User: How does this 76-residue minibinder sit on its target, a cupin domain protein from Gammaproteobacteria?

Target: MRAALLAAISLCLLSPLSHAENPLPPAHIASPEHYQVLLENAQVLVLKMVLKPGEADRPHRHGNETVYFQQGGQLTIQEDGGQTIVADVPDGHVMWHGAWQHQVRNSGDREVVAIIVEEKALRDVKRFP

Starting design: GTMFIKQNKDSYTAFYLDDNGRYVEIEIPMEGKSIEEIIEMFKEEFEKNGLSPEVIEKFLEMLRAAMEAREEEKKQ

In silico complex, binder last:
């Protein structure tokens, strides 16, 4: 278990550093016209995202995030590294995703409104069994 | 319901979650298949899993859009 954990940590470090030499900015920094900060403290960053039909944000990063779709729609999400996700979500949909980098386009015909709660990393906690 | 199409490195994954919390996840490899072959394979799997014709039609639209975007990226 410890060897597997160390290998996983090494792979994570190699993978992100190898593929993201210049880490992307947070969503509200990359696209302030689409993301409003609702709350920020030591534990969380809460954003409101609004994308009108056809709008796209700029490439950005998220921490681990819970997303509530106040208004759903169809999004095309381009992950950093080339994967594409096309999602059609109803109003009220809730999702969780681990930290990632992407660009989001509203590829539908409805305005999409989401509340995003990003977790902040715990400071330097070395041993939690 | 919620519908996702994920374009992986060598496959497509479709995920459907209905309003009752039931879900279907289907993955089809790309290797050696045309867009139309992959779409037909997904159609058959969606039908086998009991998705409604309306849901299937929406999924196939989304699949085609994702596949066409991938082909455009290859042209650059």
């Amino acid at each position: 278990m410890r060897a597997a954990l160390l290998a996983a940590i090494s792979l994570c470090l190699l993978s992100p550093l190898s593929h993201a030499e210049n880490p992307l900015p947070p969503a509200h920094i990359a696209s302030p016209e689409h993301y409003q900060v609702l709350l920020e403290n030591a534990q969380v960053l809460v954003l409101k995202m609004v994308l009108k039909p056809g709008e796209a944000d700029r490439p950005h990063r998220h921490g681990n995030e819970t997303v509530y779709f106040q208004q759903g729609g169809q999004l095309t999400i381009q992950e950093d590294g080339g994967q594409t996700i096309v999602a059609d979500v109803p109003d009220g949909h809730v999702m969780w995703h681990g930290a990632w980098q992407h660009q989001v386009r509203n590829s539908g015909d409805r305005e999409v409104v989401a509340i995003i709660v990003e977790e902040k990393a715990l400071r330097d906690v070395k041993r939690f069994p | 319901g919620t519908m996702f199409i994920k374009q992986n490195k060598d496959s497509y994954t479709a995920f459907y979650l209905d309003d009752n919390g039931r879900y279907v996840e289907i993955e089809i490899p790309m290797e050696g298949k045309s867009i139309e072959e992959i779409i037909e394979m997904f159609k058959e799997e969606f039908e086998k899993n009991g998705l409604s014709p309306e849901v299937i039609e929406k999924f196939l639209e989304m699949l085609r859009a994702a596949m066409e975007a991938r082909e455009e990226e290859k042209k650059q």

Advisor: Its first strand pairs with a target strand: binder M3, I5 and Q7 form backbone hydrogen bonds with target D88, V86 and T84, respectively. Binder K6 rests against target Q83 and I85, and the binder's second helix lies alongside. Every structure and binding effect here is computed rather than measured.

User: Each round's swaps alter the best binder so far, the incumbent. Strand residue Q7 pairs with target T84, and loop residue N8 grazes target Q83. Does Q7H with N8L compromise predicted binding?

Advisor: Yes, severely. No reliable pose emerges, and the swaps' effects can't be separated. The starting design stays.

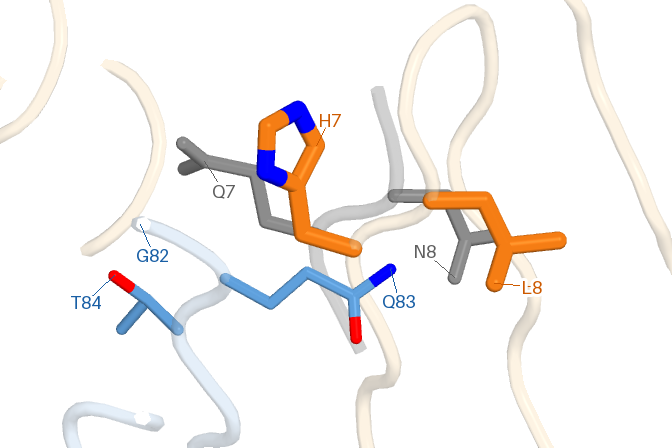
Q7H and N8L overlaid on the incumbent's pose, with old side chains gray, new ones orange, and target G82, Q83 and T84 blue. Dashes in these pictures mark polar contacts in a single prediction; only those that persist from model to model count as bonds in the text.

User: Strand residue I5 bonds to target V86 through its backbone. In what direction, if any, would I5F move binding?

Advisor: Sharply downward in the prediction, with no dependable pose. Isoleucine's branched shape suits strands, and a bulky ring may disturb the packing that supports this one.

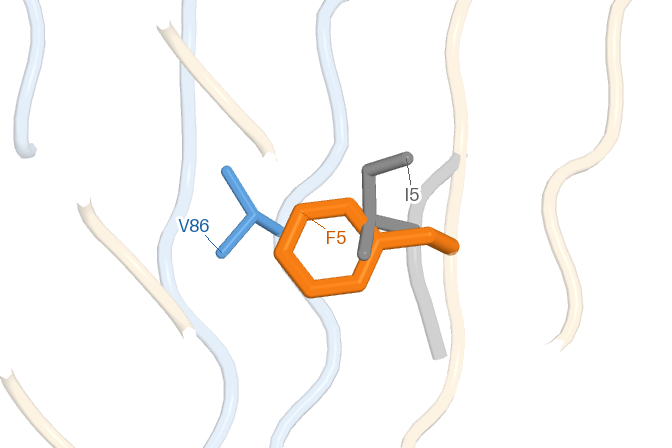
I5F overlaid on the incumbent's pose beside target V86.

User: Binder M3 and Q7 pair with target D88 and T84. Is binding better after M3I with Q7N, or not?

Advisor: It's predicted to be worse. Both backbone pairings survive and N7 still leans on target T84, so the contacts don't explain the loss.

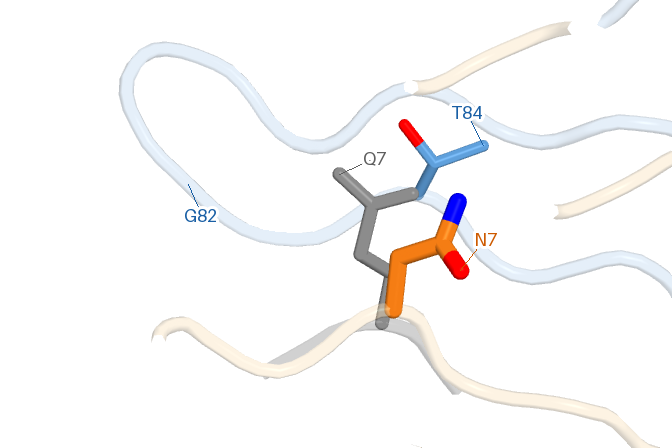
Q7N near target G82 and T84.

User: Strand residue T2 touches and hydrogen-bonds to target H93, while Q7 lies against target T84. What happens to affinity with T2D and Q7H?

Advisor: Computed affinity falls steeply, and the placement becomes uncertain. Aspartate may weaken the strand, but Q7H also featured in an earlier large loss and could be responsible.

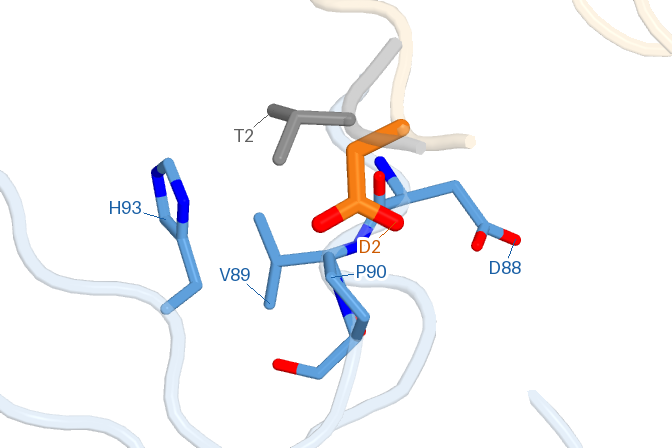
T2D superimposed on the incumbent's pose near target P90 and H93.

User: On the second helix, K58 forms a salt bridge with target D88, and M62 covers target V86, A87 and D88. Tell me what K58T with M62R does to affinity.

Advisor: It greatly lowers predicted affinity, leaving no trustworthy pose. Losing the charge pair could hurt, as could putting a charge on a largely nonpolar patch.

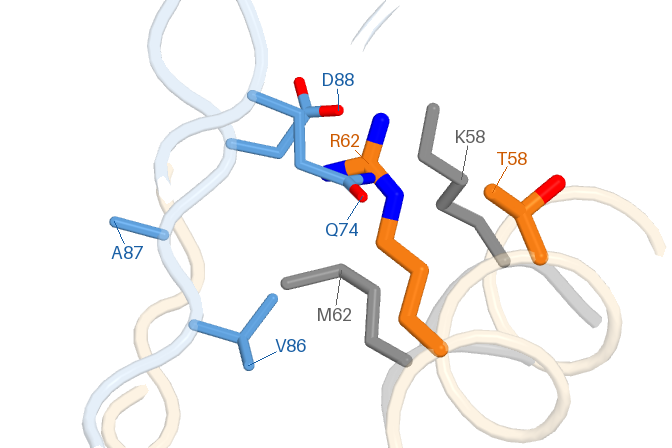
K58T and M62R overlaid on the incumbent's pose near target V86, A87 and D88.

User: Further along that helix, E73 only brushes target Q78 and G82. Does E73R compromise binding?

Advisor: Yes, heavily, according to the prediction, and no clear pose remains. Such faint contacts don't account for that, though reversing the charge might upset the binder's own helix.

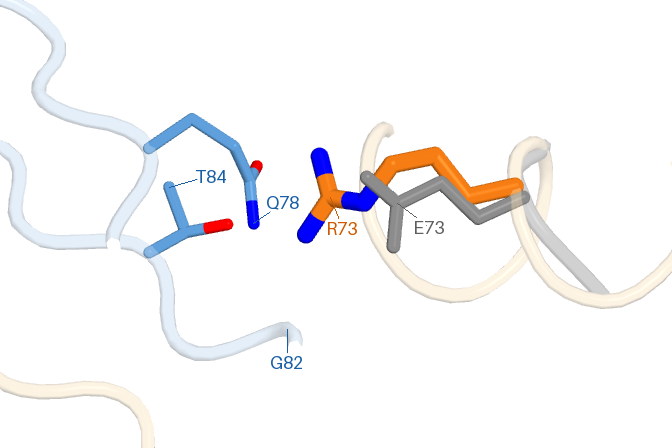
E73R placed on the incumbent's pose near target Q78, G82 and T84.

User: Binder Q7 pairs with and rests on target T84. Which way, if any, would Q7R move binding?

Advisor: Upward, as modelled, so Q7R joins the incumbent. R7 keeps those contacts and adds a hydrogen bond to target T84, probably helped by arginine's reach and hydrogen-donating tip.

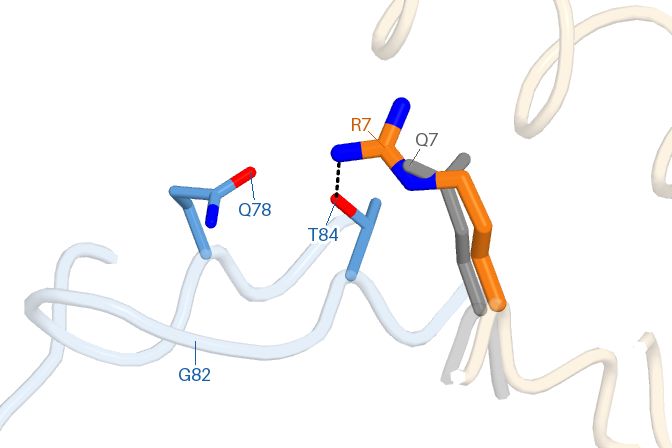
Q7R beside target Q78, G82 and T84.

User: In this incumbent, E73 just skims target Q78. Is binding better after E73K?

Advisor: No, it's predicted to be far worse, with no settled pose. Both positive replacements fare badly, suggesting that charge matters here.

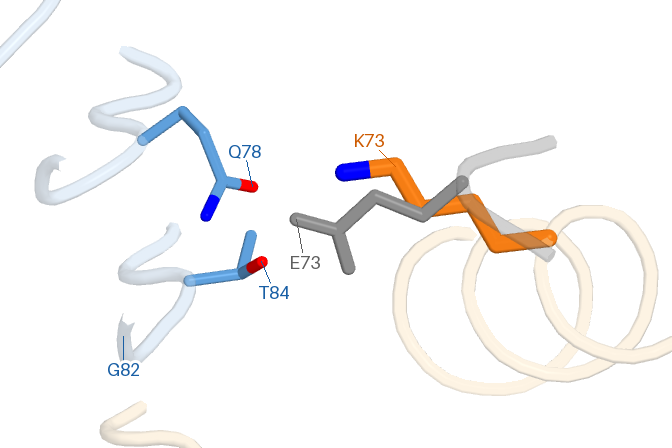
E73K overlaid on the incumbent's pose near target Q78, G82 and T84.

User: Loop residue N8 now hydrogen-bonds to target Q83. What happens to affinity when N8H is introduced?

Advisor: Expected affinity drops sharply, and the binder can't be placed reliably. Histidine's ring may be unable to reproduce the smaller amide's bonding geometry.

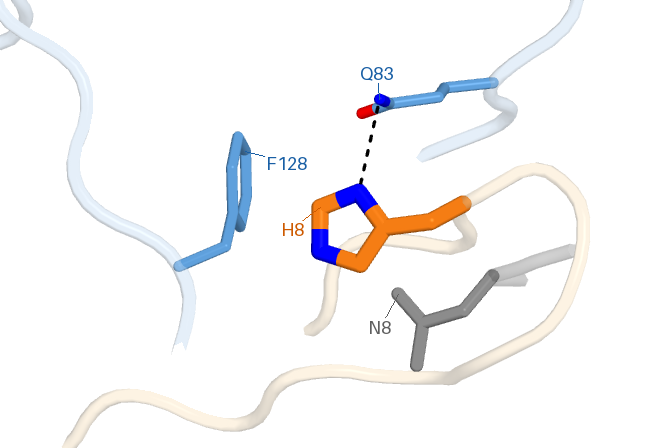
N8H with target Q83 and F128.

User: Strand residue F4 sits against target A87, and E73 grazes target Q78. Tell me what F4N with E73R does to affinity.

Advisor: It lowers computed affinity a great deal, with no convincing pose. Asparagine may sacrifice nonpolar packing, but E73R alone was already very damaging in the starting design.

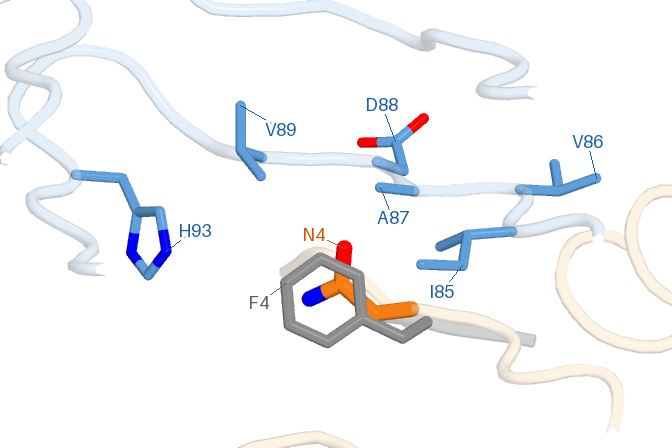
F4N superimposed on the incumbent's pose near target I85, A87 and V89.

User: Starting from those same contacts, does F4D with E73V compromise binding?

Advisor: Yes, the predicted loss is large and the pose unresolved. A charge beside target A87 could be costly, as could losing the binder's glutamate.

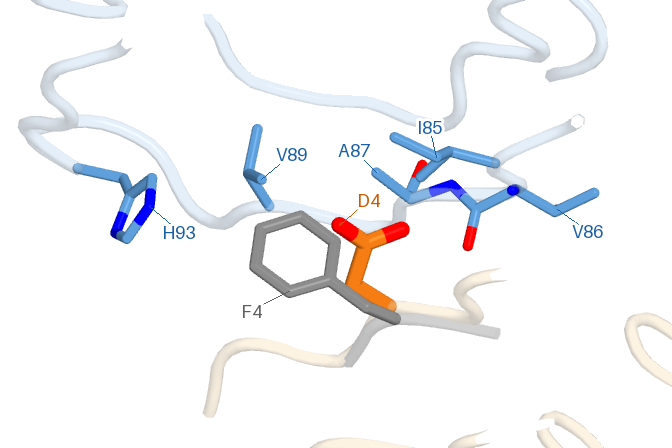
F4D overlaid on the incumbent's pose near target I85, A87 and V89.

User: Binder T2 still touches and hydrogen-bonds to target H93. In what direction, if any, would T2V move binding?

Advisor: Upward in the prediction, and T2V is carried forward. V2 gives up the hydrogen bond but nestles against target P90 and H93. Valine keeps threonine's branched shape, and its nonpolar surface probably suits those rings.

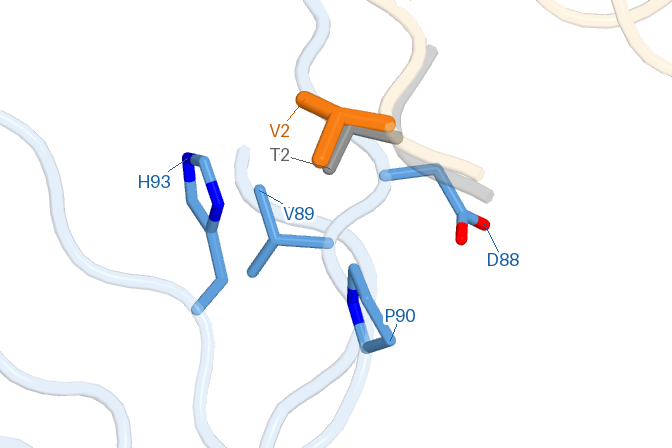
T2V beside target P90 and H93.

User: Neither I35, on the first helix, nor A65, on the second, touches the target consistently. Is binding better after I35D with A65I, or not?

Advisor: Better, as computed, and both enter the incumbent. I65 reaches target T76 and V86, binder A69 now meets target T84, and D35 makes no lasting contact. The larger side chain at 65 plausibly fills a gap, though neither swap is tested alone.

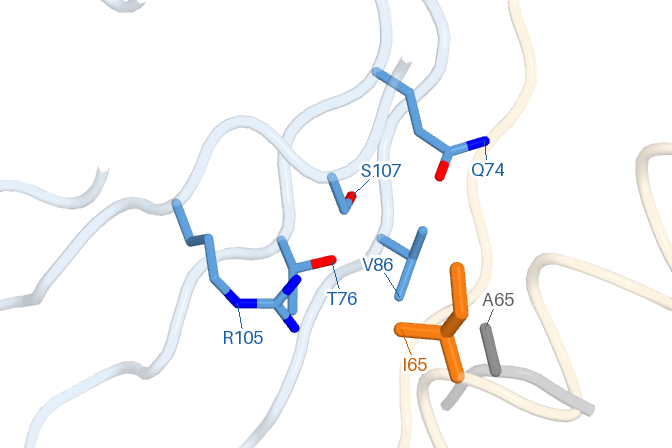
A65I near target Q74, T76 and V86.

User: I65 lies against target T76 and V86, while its neighbor A66 lightly touches target T84 and V86. What happens to affinity with I65M and A66T?

Advisor: Modelled affinity falls. M65 contacts target Q74 and V86, and T66 presses on target T84 and V86. Target T84 gains a hydrogen bond with binder E73 but loses its contact with binder A69. The helix may fit less snugly, through either swap.

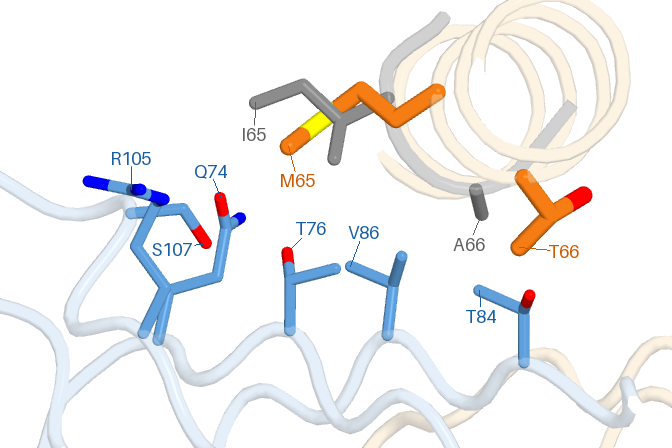
I65M and A66T near target Q74, T76, T84 and V86.

User: Binder M3 pairs with target D88, and F4 touches target A87 and V89. Tell me what M3L with F4I does to affinity.

Advisor: It raises predicted affinity, so both are kept. L3 retains the backbone pairing and I4 rests on target A87, while packing on target V89 lapses, as does binder A69's on target T84. The contacts don't explain the gain; isoleucine's preference for strands might contribute.

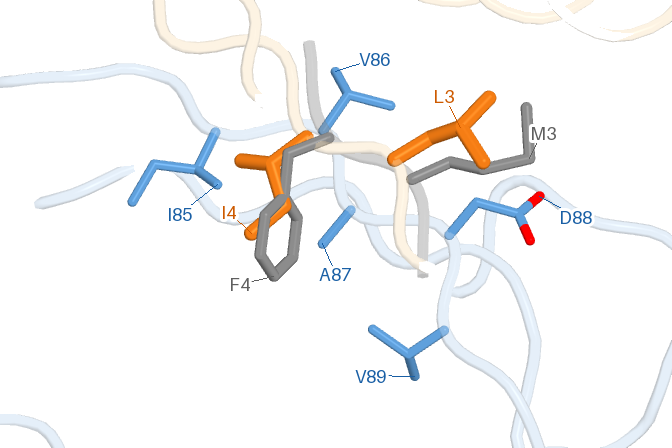
M3L and F4I beside target A87, D88 and V89.

User: At the binder's tip, G1 makes glancing contact with target D88 and P90. Does G1M compromise binding?

Advisor: Yes, predicted binding weakens, so the incumbent stands. M1 merely brushes target D88, V89 and P90, perhaps giving up glycine's flexibility for little packing in return.

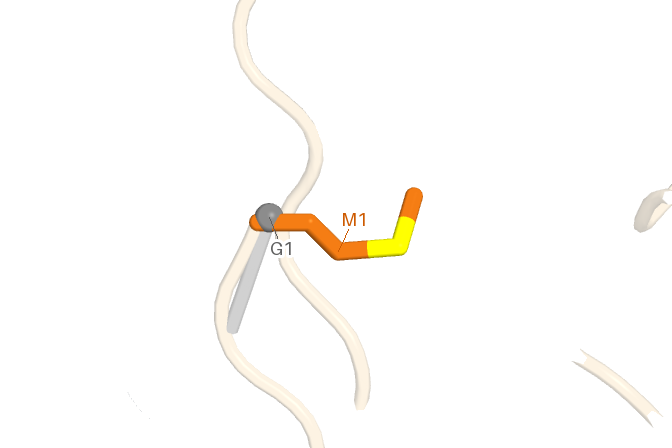
G1M, with no target residue near enough to be drawn.

User: Which design comes out best overall?

Advisor: The one carrying T2V, M3L, F4I, Q7R, I35D and A65I: GVLIIKRNKDSYTAFYLDDNGRYVEIEIPMEGKSDEEIIEMFKEEFEKNGLSPEVIEKFLEMLRIAMEAREEEKKQ

It is predicted to bind far better than the start, with a confidently modelled interface.

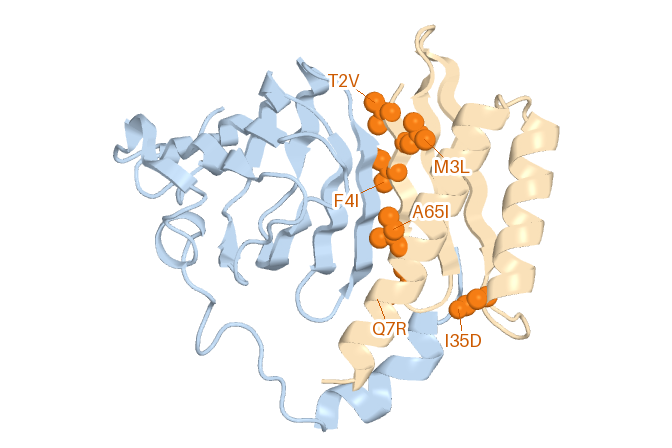
The whole final complex, with the target pale blue, the binder pale orange, and side chains that differ from the start as orange spheres.

User: What does this target want from a binder?

Advisor: The predictions favor a strand whose positions 3, 5 and 7 pair with the backbone of target D88, V86 and T84. One end is best nonpolar, with valine at 2 against target H93, leucine at 3 together with isoleucine at 4, and isoleucine at 5. The other end is best polar, with arginine at 7 and asparagine at 8 hydrogen-bonding to target T84 and Q83.

On the helix, they favor keeping lysine at 58 opposite target D88 and methionine at 62 over target V86 and A87, with isoleucine at 65 reaching target T76 and V86.

They argue against methionine at 1, phenylalanine at 5, histidine at 8 and positive charge at 73. Aspartate at 2, polar residues at 4, histidine at 7 and arginine at 62 also look unfavorable, though that evidence comes only from paired swaps.